# A nanobody interface on a DsrE family protein

Target, a DsrE family protein: MRLGIIISQTNPETNWNAFRLANFAIKEGDEVKIFLIGEGVEYEASNSEKFNIQEQVAEFLKSDKAEIMACGTCLKLRKQEETNTCPMSTMKDLYTLIRECDKILTF

Starting nanobody (VHH): EVQLVESGGGLVQPGRSLTLSCAASGSISGNDLDGWYRQAPGKQRELVAAIYRTVILYADSVKGRFTISRDNAKNSIYLQMNSLRPEDTALYYCARIVAFAPGSRYWGQGTQVTVSS

Modelled complex:
Amino acid sequence: MRLGIIISQTNPETNWNAFRLANFAIKEGDEVKIFLIGEGVEYEASNSEKFNIQEQVAEFLKSDKAEIMACGTCLKLRKQEETNTCPMSTMKDLYTLIRECDKILTF
Amino acid sequence: EVQLVESGGGLVQPGRSLTLSCAASGSISGNDLDGWYRQAPGKQRELVAAIYRTVILYADSVKGRFTISRDNAKNSIYLQMNSLRPEDTALYYCARIVAFAPGSRYWGQGTQVTVSS
Repeated sequence: MRLGIIISQTNPETNWNAFRLANFAIKEGDEVKIFLIGEGVEYEASNSEKFNIQEQVAEFLKSDKAEIMACGTCLKLRKQEETNTCPMSTMKDLYTLIRECDKILTF
Repeated sequence: EVQLVESGGGLVQPGRSLTLSCAASGSISGNDLDGWYRQAPGKQRELVAAIYRTVILYADSVKGRFTISRDNAKNSIYLQMNSLRPEDTALYYCARIVAFAPGSRYWGQGTQVTVSS
């Protein structure tokens, strides 16, 4: 199936588990799209050895069934730089994700 | 757009070493996974090694023999391959996977590594 995951917060255990679920779904043969919105664009902010979010993200990104998108306005509000090599996602991309995924989860 | 150019492949005997290099063009965002993949004839492309932030991943078949590194100042990715075996024979691809850009998986043209007596 096509699984959509929306991440809107920076809680380390919550985000660690969100990516663990995403990685499990990839192993089951699913396509997984993650959309970062609001504070969720800082999803790695509380990365730690106990909740190693970076490890889960690396595992996720190595799969060609995996996508991460981030709200461009939300990144800009946090003074994160836009570049031509790092295109940012819009509300149209989020809407398309919602219409096209079989299941949508929010964390 | 990112362009990736591999070099350093060749024909070597089992037990020898090679260093693969990948020169990348384009900006480094800090949200990229950089890696080496390989594809043997008739097989699927597989991850060999990758770097994402401080995390380094290796395929089980190469752990302890291969070392990936990245030089951000030179925008270059390296794969040191030691104790090469015939089963390491493959076309090796450098890859850059941009985290916030779906469908922005960039690949080099590949460099052939052949391990044979």

The site joined a helical face of the target (Y43, E44 and Q54 to K62) to a strand (A66 to A70) and nearby loops. The binder's CDR1, CDR2 and framework residues Y37 and L47 met the helices, while CDR3 reached the end of the Q54 to K62 helix and the strand. Numbering is sequential along each chain and follows no antibody scheme.

All structures and binding effects here were predicted by computation, and none was measured in a laboratory. Each step edited the binder that was best so far, called the baseline.

## The helical face and its flanking loops

Step 1 was L33F/A99P/S104G. In CDR1, L33 had rested on target A58 and L61. In CDR3, A99 had also met L61, while S104 had no lasting contact. Against the target, the variant was predicted to perform better than the starting design, and it became the baseline. F33 reached target K62 as well, P99 only grazed L61, and binder P102 left target M69. A larger hydrophobic surface or a reshaped CDR3 may have helped, but this step could not separate them.

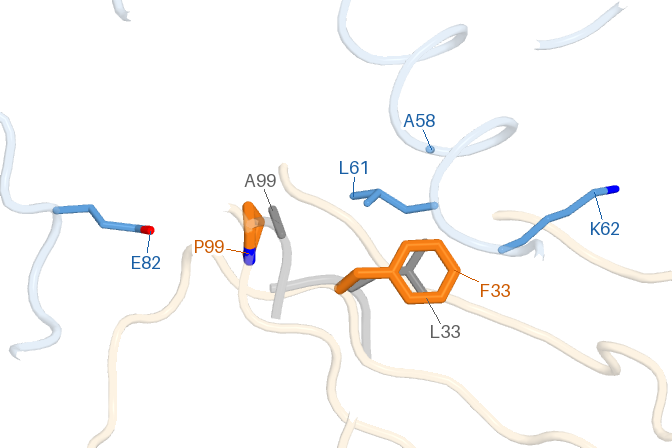
L33F and A99P near target A58, L61, K62 and E82, with old side chains gray, new ones orange and target residues blue. Throughout, dashed lines are the polar contacts of just the one model drawn; a bond that most other predictions lack is treated as absent in the text.

Step 2, V55G, replaced a CDR2 valine that lay against target Q54, E55 and A58. After V55G, the binder showed a large loss in predicted affinity relative to the baseline. It could not be placed reliably on the target. Glycine probably removed useful packing against the helix and may also have loosened CDR2.

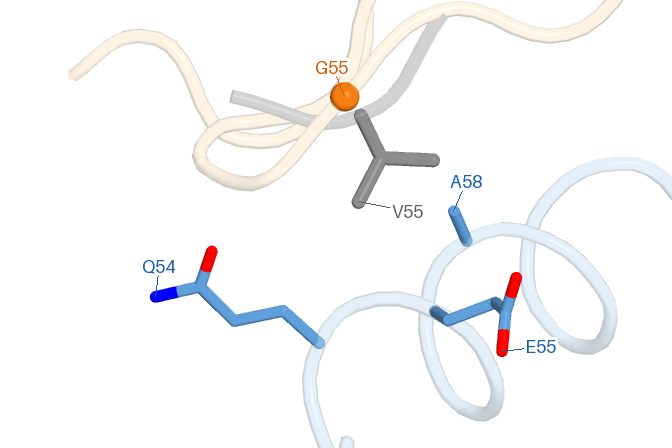
V55G laid onto the baseline pose, with target Q54, E55 and A58.

Step 3 was R53F/P99Y/R105F. R53 in CDR2 had formed a salt bridge with target E44 and touched Q54, P99 had grazed L61, and R105 in CDR3 had hydrogen-bonded to the backbone of target L61, S63 and A66. In this variant, the modelled bond with the target was far weaker than in the baseline. No dependable pose emerged. Phenylalanine could supply neither arginine's polar bonds, a plausible cause, though P99Y may have contributed.

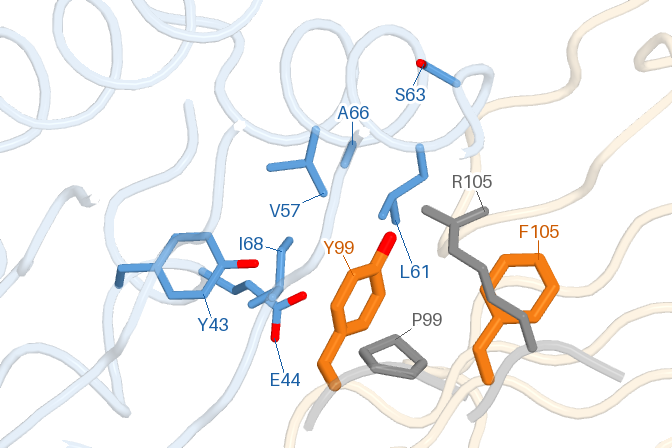
P99Y and R105F with target Y43, E44, V57, L61, S63, A66 and I68.

Step 4, F33L, restored leucine where phenylalanine had covered target A58, L61 and K62. Predicted engagement of the target persisted essentially unchanged, and the baseline kept F33. Leucine held A58 and L61 but missed K62. That contact thus seemed to add little, pointing to A99P, S104G or both as the source of the gain in step 1.

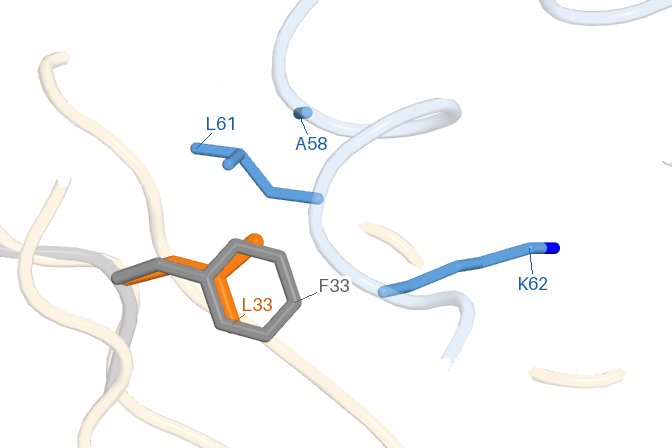
F33L beside target A58, L61 and K62.

Step 5 was I28T/L57R/A101L. I28 in CDR1 had no persistent contact, L57 in CDR2 had leaned on target A58, and A101 in CDR3 had brushed target C86 and P87. Against the target, the variant was predicted to perform worse than the baseline. Its placement was uncertain. Arginine may have suited the small nonpolar A58 poorly, especially with the target's positive K62 nearby, but no replacement was isolated.

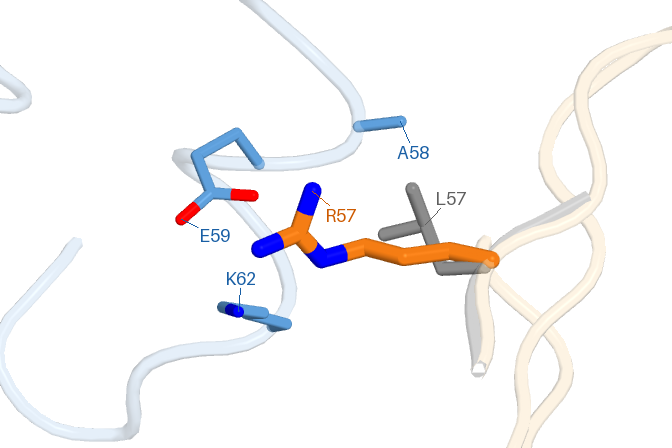
L57R laid onto the baseline pose, with target A58, E59 and K62.

## The strand edge and neighbouring helix

Step 6 was F33D/V55Y/F100E. F33 had covered target A58, L61 and K62, and V55 had met Q54, E55 and A58. F100 in CDR3 had nestled among target L36, Y43, I68, A70 and L75, with a backbone hydrogen bond to I68. After these replacements, the binder showed a large loss in computed affinity. The complex had no reliable arrangement. Carboxylates are costly to bury against nonpolar surfaces, and tyrosine may have crowded the helix, so any of the three could have been responsible.

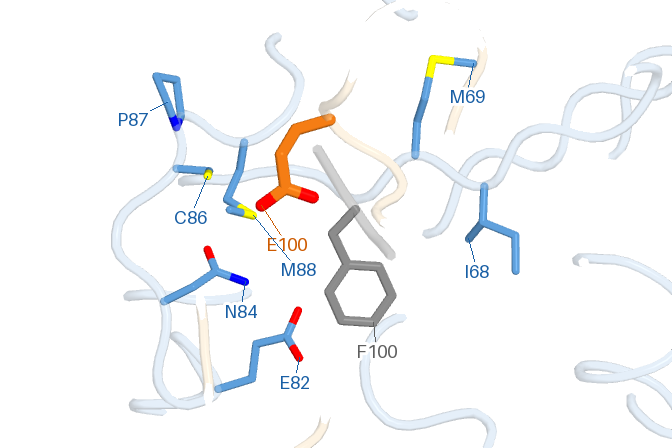
F100E laid onto the baseline pose, with target residues including I68, M69, C86 and M88.

Step 7, P102Q, changed a CDR3 proline that lightly touched target E67, P87, S89 and D93. In this variant, the predicted bond with the target was about as strong as in the baseline, which retained P102. Glutamine made no stable contact, suggesting that those light touches contributed little in this version of the loop.

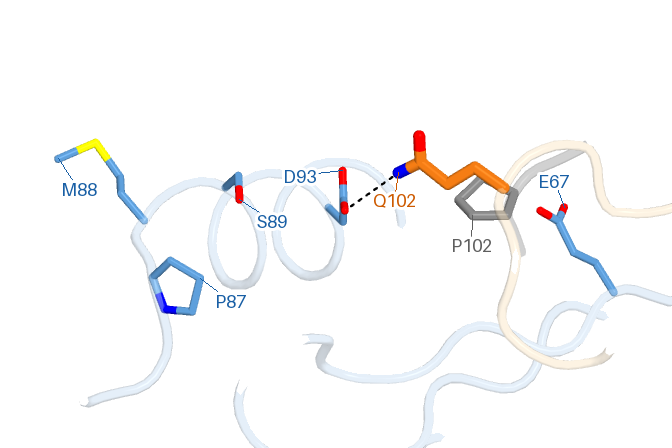
P102Q near target E67, P87, M88, S89 and D93.

## Polar contacts on the helices

Step 8 was S29H/R53E/R105H. S29 in CDR1 had skimmed target T83, R53 had paired with E44 and touched Q54, and R105 had bonded to the backbone of L61, S63 and A66. Modelled engagement of the target waned sharply, leaving no trustworthy pose. Binder E53 would probably repel target E44, and histidine lacks arginine's reach, but their separate costs were unknown.

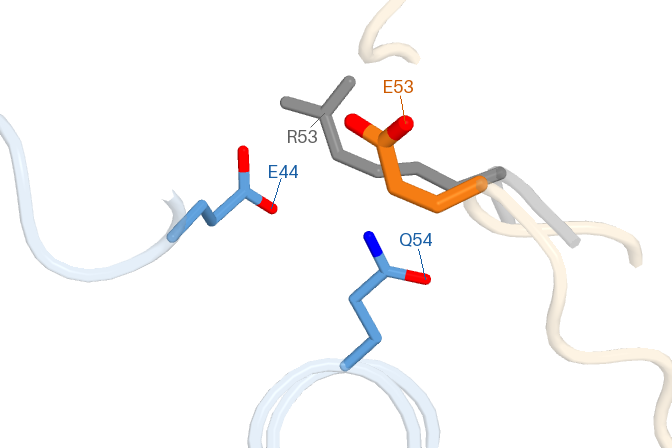
R53E beside target E44 and Q54.

Step 9, R105M, changed only the arginine that bonded to the backbone of target L61, S63 and A66. Against the target, the variant was predicted to perform far worse than the baseline. No convincing complex formed. The end of a helix exposes backbone carbonyls that suit a positive hydrogen-bond donor. Methionine is long but offers neither charge nor donors, which probably explained the loss.

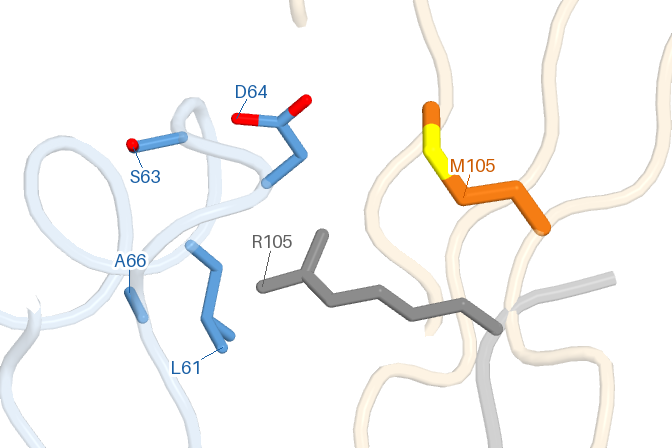
R105M with target L61, S63, D64 and A66.

Step 10, Y52I, replaced a CDR2 tyrosine that hydrogen-bonded to target E44 and lay across V57, A58 and L61. After Y52I, the binder showed a large loss in predicted affinity, and its position became uncertain. Isoleucine is hydrophobic but has no ring or hydroxyl, so it probably could not span the nonpolar patch and satisfy E44 as tyrosine had.

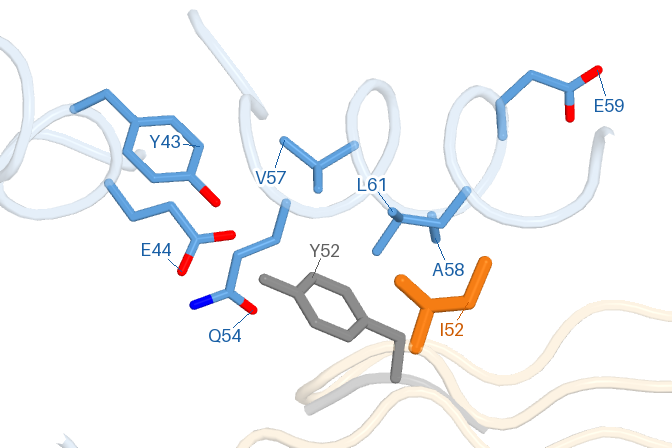
Y52I laid onto the baseline pose, with target residues including Y43, E44, V57, A58 and L61.

## CDR3 along the strand

Step 11, F100S, removed the ring that sat among target L36, Y43, I68, A70 and L75. In this variant, the computed bond with the target was about as strong as in the baseline, so serine was not adopted. The ring's packing vanished, but S100 kept the backbone hydrogen bond to target I68 and added one to A70, while binder A101 settled against target C86. Backbone pairing apparently made up for the lost hydrophobic contact.

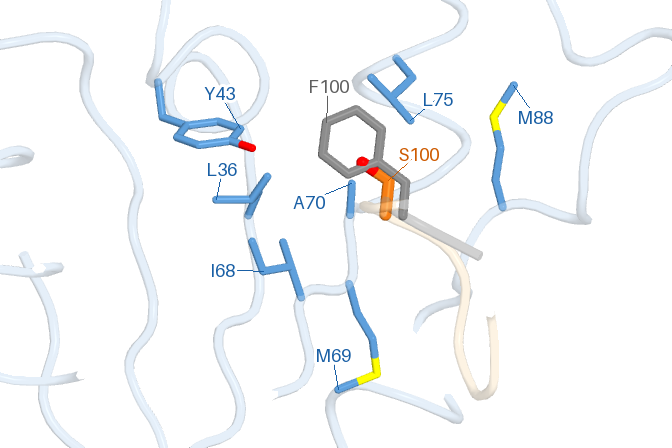
F100S among target L36, Y43, I68, M69, A70, L75 and M88.

Step 12 was I28T/I97F/R105Y. I28 had no regular partner, I97 in CDR3 had pressed on target L61, and R105 had held the backbone of L61, S63 and A66. Predicted engagement of the target waned greatly, and no pose was credible. Given step 9, losing the arginine may have sufficed, although a bulkier residue at 97 could also have crowded target L61.

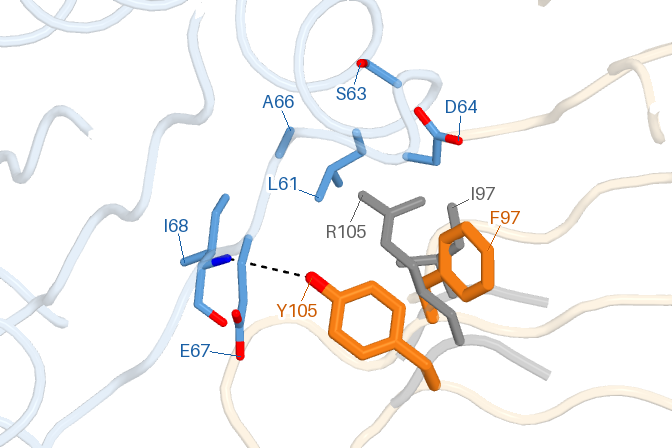
R105Y and I97F with target L61, S63, D64, A66, E67 and I68.

Step 13, F100G, removed the whole side chain that contacted target L36, Y43, I68, A70 and L75. Against the target, the variant was predicted to perform better than the baseline and took its place. The G100 backbone hydrogen-bonded to target I68, A70 and S89. Binder P102 gained packing against target M69, S89 and D93, while binder V55 lost its contact with E55. Glycine's small size and flexibility probably let CDR3 lie closer along the strand than phenylalanine or serine allowed.

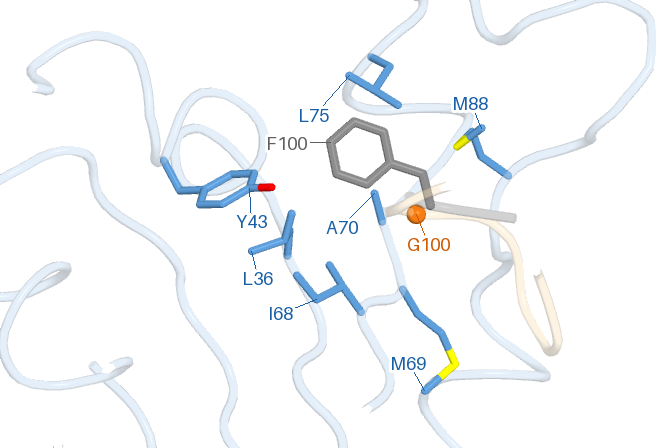
F100G among target L36, Y43, I68, M69, A70, L75 and M88.

## The surface around target L61

Step 14 was F33A/Y52V/P102Q. F33 had covered target A58, L61 and K62, Y52 had bonded to E44 and spanned V57, A58 and L61, and P102 had rested on M69, M88, S89 and D93. After these replacements, the binder showed a large loss in expected affinity and had no well-defined pose. Losing Y52 was a likely cause, as in step 10. However, alanine also offered less packing at 33, and P102 had closer contacts to lose than in step 7.

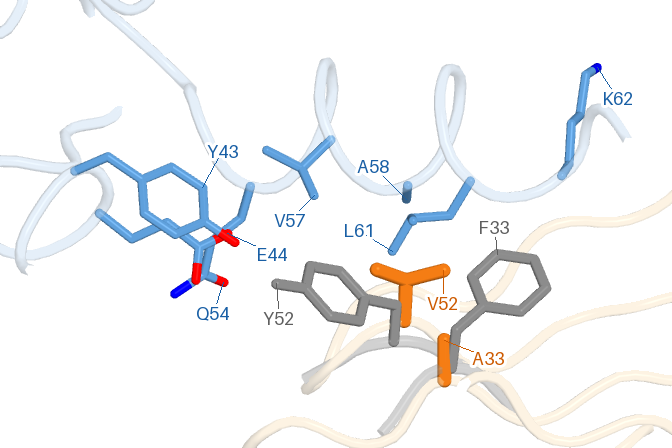
Y52V and F33A laid onto the baseline pose, with target residues including E44, V57, A58, L61 and K62.

Step 15 was S29M/Y52R/R105K. S29 had grazed target T83, Y52 had linked E44 with the patch around L61, and R105 had bonded to the backbone of L61, S63 and A66. In this variant, the modelled bond with the target was far weaker than in the baseline. Its contacts could not be assigned reliably. Arginine probably replaced tyrosine's flat ring poorly, and lysine kept the charge at 105 without the forked donor group, but neither was tested alone.

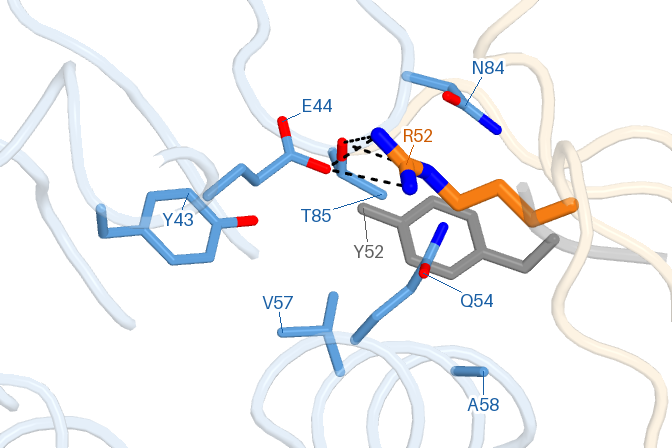
Y52R with target Y43, E44, Q54, V57, A58, N84 and T85.

Step 16, I97V, shortened the CDR3 isoleucine that pressed on target L61. Predicted engagement of the target intensified, and the variant became the baseline. V97 only brushed L61, while binder R105 gained packing against target D64 and lost its hydrogen bond to A66. The smaller residue may have eased the loop's fit, but the contacts did not clearly explain the gain.

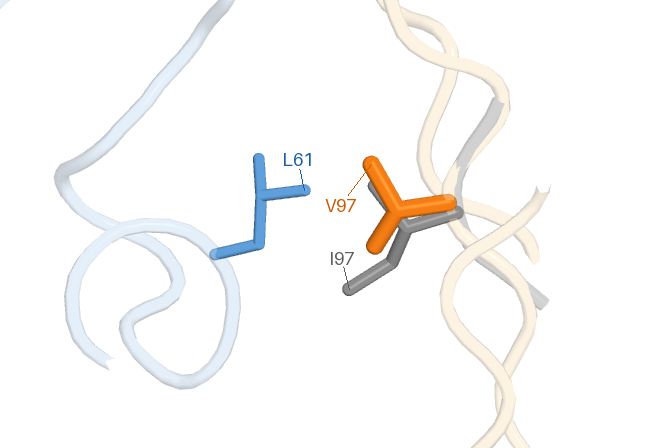
I97V beside target L61.

## The whole interface

The best design carried L33F/I97V/A99P/F100G/S104G. It was predicted to bind far better than the starting nanobody, with a confidently modelled interface.

Final sequence: EVQLVESGGGLVQPGRSLTLSCAASGSISGNDFDGWYRQAPGKQRELVAAIYRTVILYADSVKGRFTISRDNAKNSIYLQMNSLRPEDTALYYCARVVPGAPGGRYWGQGTQVTVSS

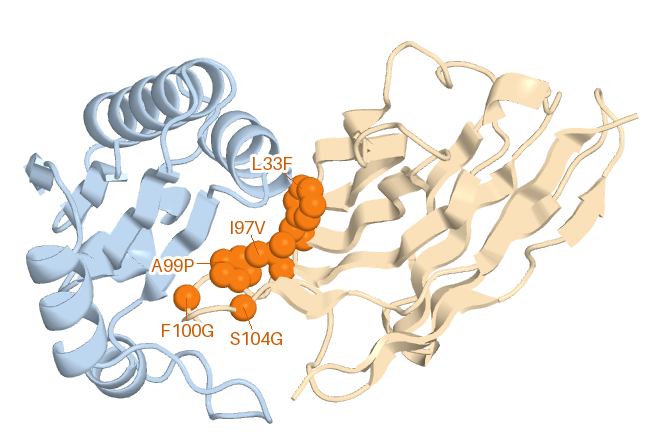
The final complex, with the target pale blue, the binder pale orange and side chains that differ from the start as orange spheres.

On the helical face, the predictions favored tyrosine at binder 52, hydrogen-bonding to target Y43 and E44 while covering V57, A58 and L61. They also favored valine at binder 55 against the helix and arginine at 105 to bond with the backbone at its end. Phenylalanine and leucine served about equally at 33. Binder R53 kept its salt bridge to target E44, though its value was never isolated.

Along the strand, the predictions favored backbone pairing over bulk, with glycine at binder 100 bonding to target I68, A70 and S89, and binder P102 resting alongside. Valine was preferred to isoleucine at 97, while P99 and G104 were supported only jointly. The clearest replacements to avoid were Y52I, V55G and R105M. Acidic residues at 33, 53 or 100 and arginine at 57 also appeared in designs predicted to be weaker, but only together with other changes.